The target was a metallopeptidase family protein from the Terrabacteria group, or possibly one domain of it. The binding site comprised an exposed strand edge, a neighbouring helix with both acidic and hydrophobic side chains, and nearby loops.

Target sequence: MFSPSQITLDDFQELVEEALLTLPDEISSVMDNVAVTVAEHPSAAQRRAVRLKPGQALYGLYQGVPLTRRATNYGMVPPDRITIFMYPMVYNHHTPEAIRRQVRRTVLHEIGHHFGMDEDHLRRLGY

Starting design, a 64-residue minibinder: QRYIIRLPFEDDDGNRIRVIARFRVRRGRIIATFALESDDDDADLSDEDFEELARLAQAALAAQ

The two are predicted to dock like this:
Amino acid sequence: MFSPSQITLDDFQELVEEALLTLPDEISSVMDNVAVTVAEHPSAAQRRAVRLKPGQALYGLYQGVPLTRRATNYGMVPPDRITIFMYPMVYNHHTPEAIRRQVRRTVLHEIGHHFGMDEDHLRRLGY
Amino acid sequence: QRYIIRLPFEDDDGNRIRVIARFRVRRGRIIATFALESDDDDADLSDEDFEELARLAQAALAAQ
Repeated sequence: MFSPSQITLDDFQELVEEALLTLPDEISSVMDNVAVTVAEHPSAAQRRAVRLKPGQALYGLYQGVPLTRRATNYGMVPPDRITIFMYPMVYNHHTPEAIRRQVRRTVLHEIGHHFGMDEDHLRRLGY
Repeated sequence: QRYIIRLPFEDDDGNRIRVIARFRVRRGRIIATFALESDDDDADLSDEDFEELARLAQAALAAQ
């Protein structure tokens, strides 16, 4: 168990890496075209995009254009990205195992909703 | 096999953004993540910088 001030960004990035290795194959294949980023806090623009309320923790955010809207110019746009936010996560989860578990849940949730997977589908993948 | 590459960027306001690209090769898969470290909580990479990041990381990995 550790406090948020005891974990480095390097430590957190490694935990994210380990969590990504546990993703189901269906999700991993979708992520081939999605960049995974890690940041300490959501930016002001990211907080506005989700209308984040004071006291709400934002663990992750998917940013990109839906695949169904890319038919004509897909190769000319930046890759989609999912961002995992360190301080919200380590403030609320205090062991490496808990953080890896929450990262996995966050990635599945963000990817699932972005690509139209319902809650039953996510449950079958282990959400 | 893990590879760590550190890449500097600046946003339009002159804030420094340090990107730590980590690559982990395991069972024939490459897992890549990009940590953004900045002195300003609101700093983030532009789309153009993010594309450049992907290019530089790929080139650095190929040089291994």

All structures and effects described here came from prediction rather than measurement, and real binding may differ.

At the start, the binder's third strand paired with the target's strand at Val36 and Val38. Binder arginines faced the acidic helix, and the binder's own helix lay near target Pro78 and Arg81. Each design was made from, and compared with, the best one so far, called the template.

The first design, A21V/R24E, was predicted to make the interaction much weaker, and no reliable binding pose emerged. Binder Arg24 had rested against target Leu21 and formed salt bridges with Glu17 and Glu18, so a glutamate there may have been repelled. Binder Ala21, which only grazed target Gln13, changed too and could have contributed.

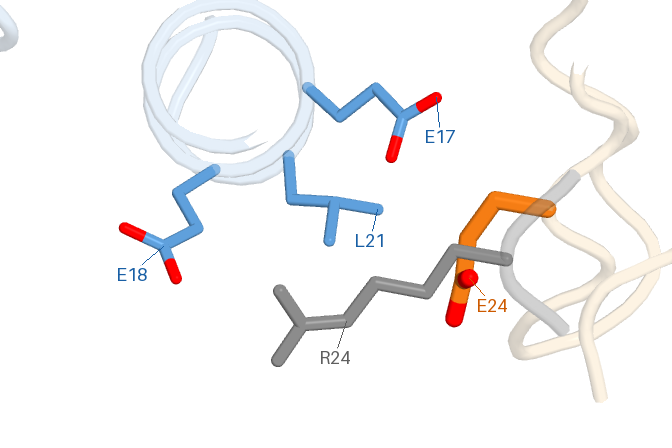
R24E beside target Glu17, Glu18 and Leu21, with the old side chain gray, the new one orange and target residues blue. Here and below, any dashes link polar atoms that lie close in one sampled model; the text follows the consensus of the predictions, so the two can differ.

The complex bearing F34H/D41Q was likely far looser than the template's, with no dependable pose. Binder Phe34 had made backbone hydrogen bonds to target Val36 and Val38 and leaned on Thr37. Removing the charge of binder Asp41 near target Glu40 should have eased repulsion, which cast more suspicion on the histidine.

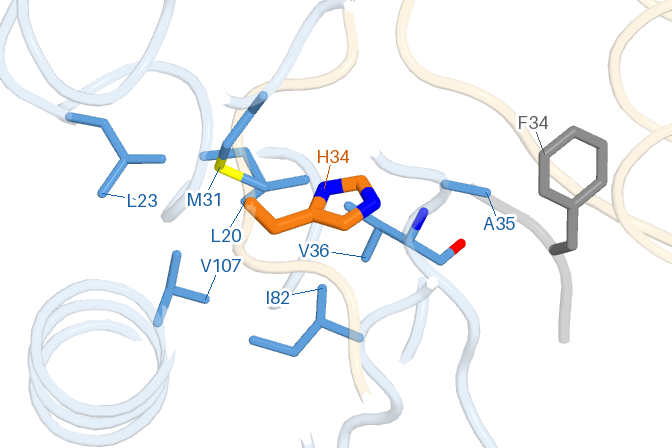
F34H, laid onto the template's pose, with target residues including Ala35 and Val36.

F34Q alone was predicted to be highly detrimental to binding, again leaving the binder's placement uncertain. Glutamine can make the same backbone hydrogen bonds as phenylalanine, so the side chain itself seemed to matter. The large hydrophobic ring may have held the pairing strand in shape.

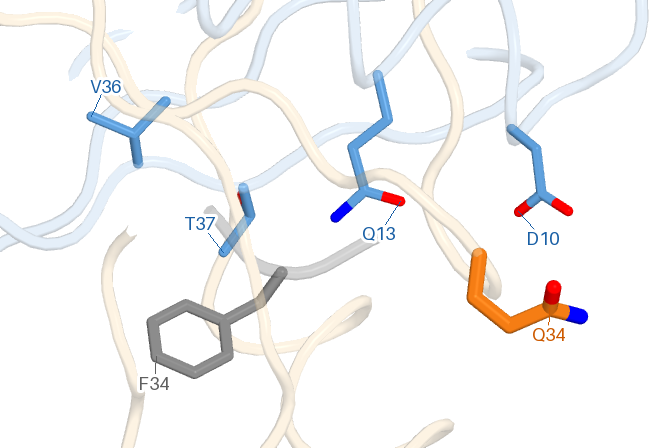
F34Q, laid onto the template's pose, with target Gln13, Val36 and Thr37.

Upon I20T/L36Y, the complex was predicted to form more readily, and this design became the template. Binder Thr20 kept isoleucine's backbone hydrogen bond to target Gln13. Binder Tyr36 kept the backbone pairing with target Val38 and covered Thr37, Val38 and Ala39, where leucine had packed only against Thr37. That broader coverage was a plausible cause, though neither edit was tested alone. Nearby, target Arg81 switched its salt bridge from binder Asp44 to Asp47.

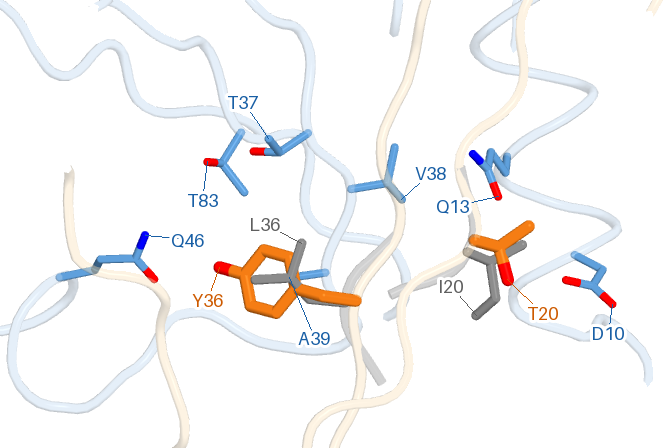
I20T/L36Y with target Gln13, Thr37, Val38 and Ala39.

Relative to the new template, F34H/F50Y made the predicted interaction much weaker, with no trustworthy pose. Binder Phe50 had lain against target Ala35 and Thr37, where an added hydroxyl might have fitted poorly. However, losing binder Phe34 from the strand pairing could have sufficed.

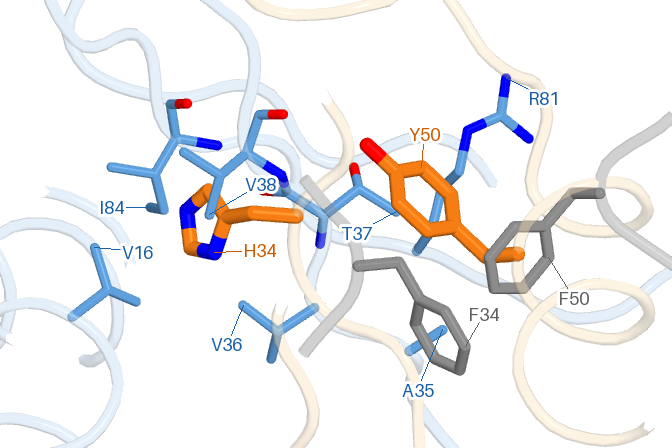
F34H/F50Y, laid onto the template's pose, with target Ala35, Val36, Thr37, Val38 and Arg81.

With A32W/L45E, the complex was likely far looser, and the binder found no convincing position. Binder Ala32 had only brushed target Val36, while Leu45 had made a backbone hydrogen bond to target Arg81. A bulky ring in the strand or a new charge in the loop could each have disturbed the binder's shape.

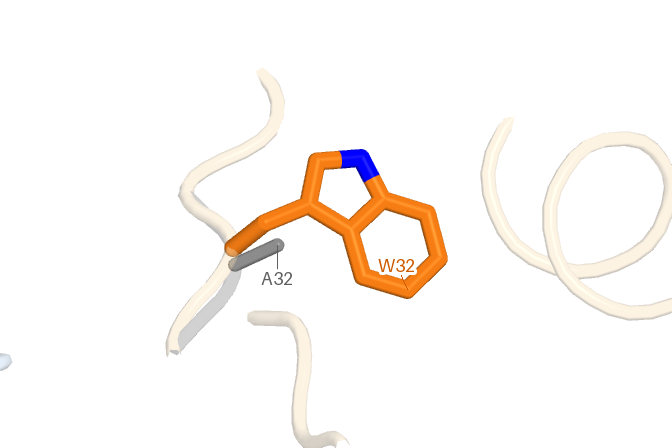
A32W, with no target residue close enough to be drawn.

For binding, R22E/F34V was computed to be strongly detrimental, and no pose was well supported. Binder Arg22 had packed against target Gln13 and Glu14 and formed a salt bridge with Glu17, so reversing its charge set acid against acid. Valine suits strands, but lacks the bulk of binder Phe34. Either change could have been responsible.

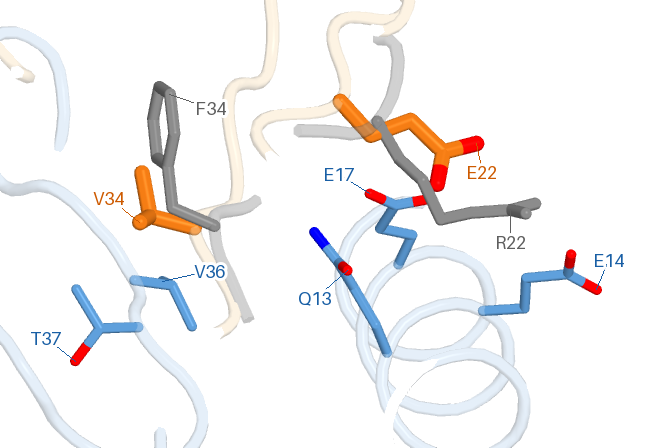
R22E/F34V with target Gln13, Glu14, Glu17, Val36 and Thr37.

Upon D41P, the complex was expected to form about as readily, so the template was kept. Binder Asp41 had no consistent target contact by this point, and proline just skimmed target Ser43. The hydrogen bond from binder Asp44 to target Ser43 and the salt bridge from binder Asp47 to target Arg81 both disappeared at no apparent cost.

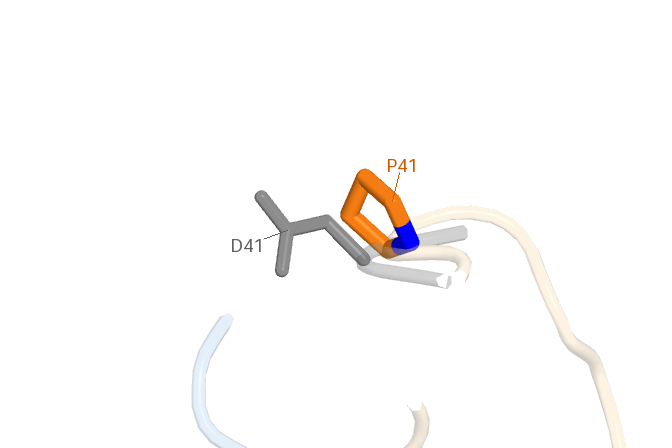
D41P, with no target residue near enough to appear.

F50L made the predicted interaction stronger and was carried forward. Binder Phe50 had packed against target Ala35 and Thr37, whereas leucine lay against Arg81. That arginine also gained a hydrogen bond from binder Tyr36 and regained its salt bridge with binder Asp44, while binder Glu51 settled against target Pro78. The smaller hydrophobic side chain perhaps let this region fit together better, outweighing losses that included the salt bridge from binder Arg24 to target Glu17.

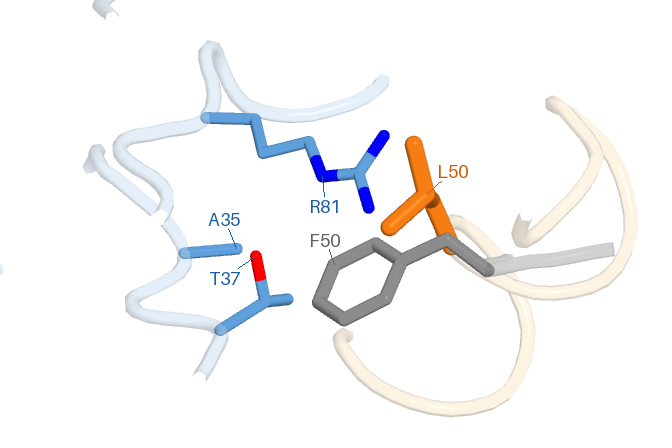
F50L with target Ala35, Thr37 and Arg81.

The complex bearing D47N was likely no different in strength, and the edit was not kept. Binder Asp47 had no persistent partner in this template, and asparagine made only glancing contact with target Val65. The charge therefore seemed dispensable.

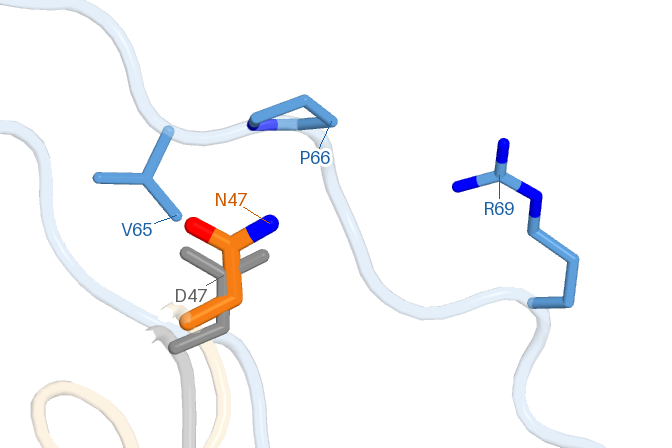
D47N with target Val65, Pro66 and Arg69.

A32Q/Y36P was predicted to be severely detrimental to binding and gave no reliable pose. Proline lacks a backbone NH and distorts strands, so it probably broke the pairing of binder position 36 with target Val38. It also removed the ring covering target Thr37 to Ala39 and the hydrogen bond to Arg81. Any effect of replacing binder Ala32, at the fringe of target Val36, could not be separated.

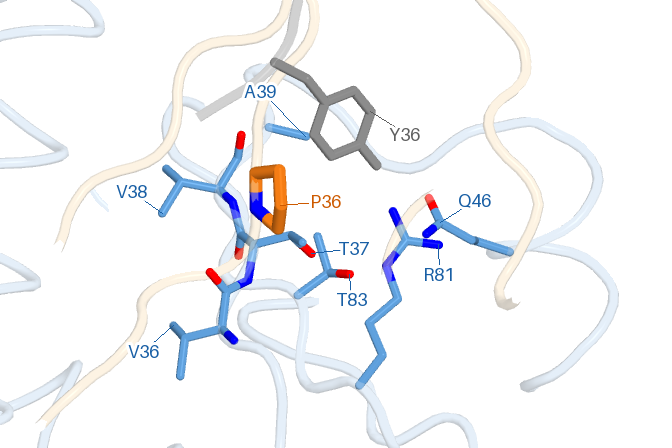
Y36P, laid onto the template's pose, with target Thr37, Val38, Ala39 and Arg81.

Upon E37A/L45Y, the complex was predicted to form far less readily, although it retained a pose. Alanine removed the like-charge clash between binder Glu37 and target Glu40, but also gave up most of the contact with target Leu9. Binder Tyr45 packed against target Thr37 as leucine had, while binder Tyr36 lost its contacts with target Thr37 and Arg81. The new ring may have crowded it aside.

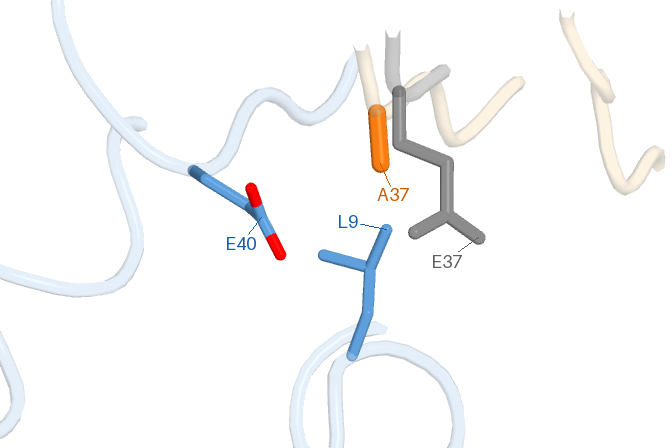
E37A with target Leu9 and Glu40.

P8T/R24Q made the interaction stronger in the prediction, and this design became the template. Binder Arg24, already without its salt bridges, had packed against target Glu17 and Leu21, and glutamine kept only Leu21. Neither proline nor threonine at binder position 8 touched the target consistently. The contacts did not explain the gain, though removing a proline may have steadied the binder's first strand.

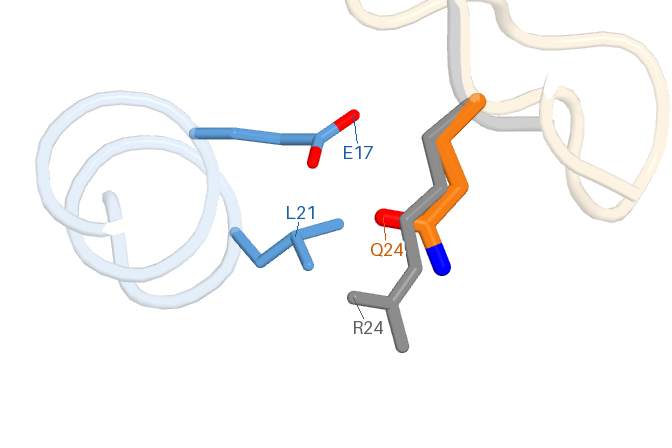
R24Q with target Glu17 and Leu21.

With R26K, the complex was likely about as tight as before, so the template stood. Binder Arg26 had no lasting target contact, while lysine rested on target Leu21. This conservative swap at the edge of the site apparently added little.

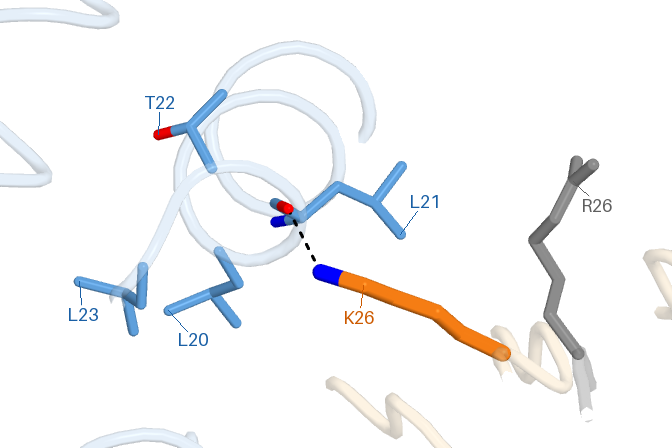
R26K with target Leu20, Leu21, Thr22 and Leu23.

As far as predicted binding went, R2S/L45I was highly detrimental, leaving no credible pose. Serine could not replace the salt bridge from binder Arg2 to target Glu14. Binder Leu45 had only light contact with target Thr37 and Arg81, yet every design that replaced it fared badly. It may have supported the loop, although it was never changed alone.

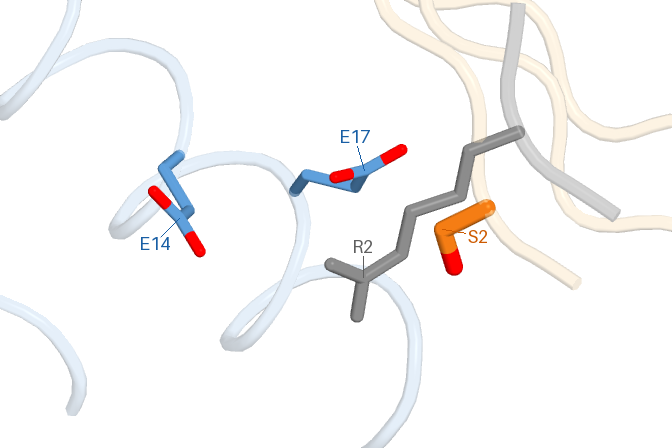
R2S, laid onto the template's pose, with target Glu14 and Glu17.

Upon A35H/L50S, the complex was expected to form much less readily, and the binder's placement was again uncertain. Binder Ala35 had nestled against target Leu9 and Gln13, where histidine may have been too large. Serine also removed the hydrophobic surface that binder Leu50 had offered target Pro79 and Arg81.

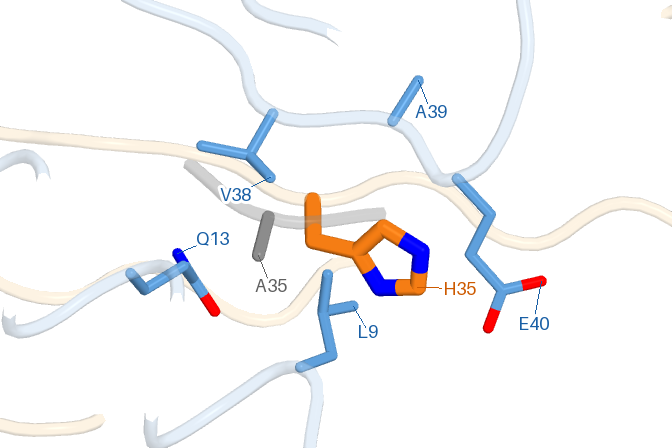
A35H with target Leu9, Gln13, Val38, Ala39 and Glu40.

Q24N made the predicted interaction neither stronger nor weaker and was not adopted. Binder Gln24 had packed against target Leu21, whereas the shorter asparagine touched and hydrogen-bonded to target Glu17. One modest contact seemed to offset the other.

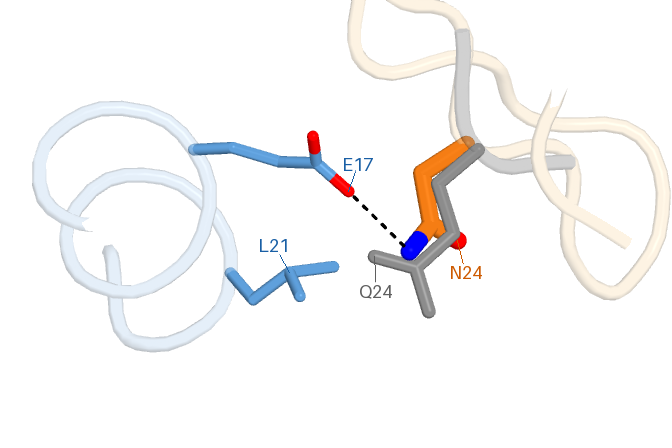
Q24N with target Glu17 and Leu21.

The best design overall carried P8T/I20T/R24Q/L36Y/F50L. It was predicted to bind far better than the starting design, with a confidently modelled interface.

Final design: QRYIIRLTFEDDDGNRIRVTARFQVRRGRIIATFAYESDDDDADLSDEDLEELARLAQAALAAQ

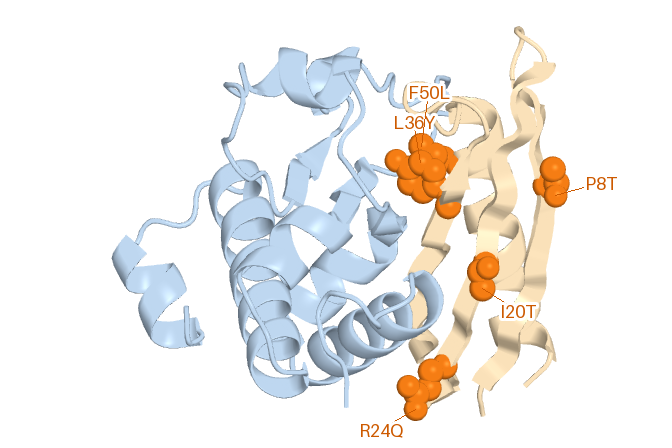
The final complex, with the target pale blue, the binder pale orange and side chains that differ from the start as orange spheres.

For this target, the predictions favored a binder strand paired with target Val36 and Val38, with phenylalanine at binder position 34 and tyrosine at 36 covering target Thr37 to Ala39. Around target Arg81, they favored the medium-sized hydrophobic Leu50 over phenylalanine, with binder Asp44 supplying a salt bridge. Along the target's helix, the best design kept binder Arg2 and Arg22 opposite Glu14 and Glu17, a small Ala35 against Leu9 and Gln13, and binder Thr33 and Ile31 against Gln13 and the Leu20–Leu21 patch, respectively. A neutral amide served at binder position 24, and positions 26, 41 and 47 tolerated the replacements tried.

The predictions argued most directly against losing binder Phe34. Less certainly, because these edits came in pairs, they disfavored acids facing the acidic helix, proline in the pairing strand, bulky residues at binder positions 32 and 35, serine at 2 or 50, and replacing binder Leu45.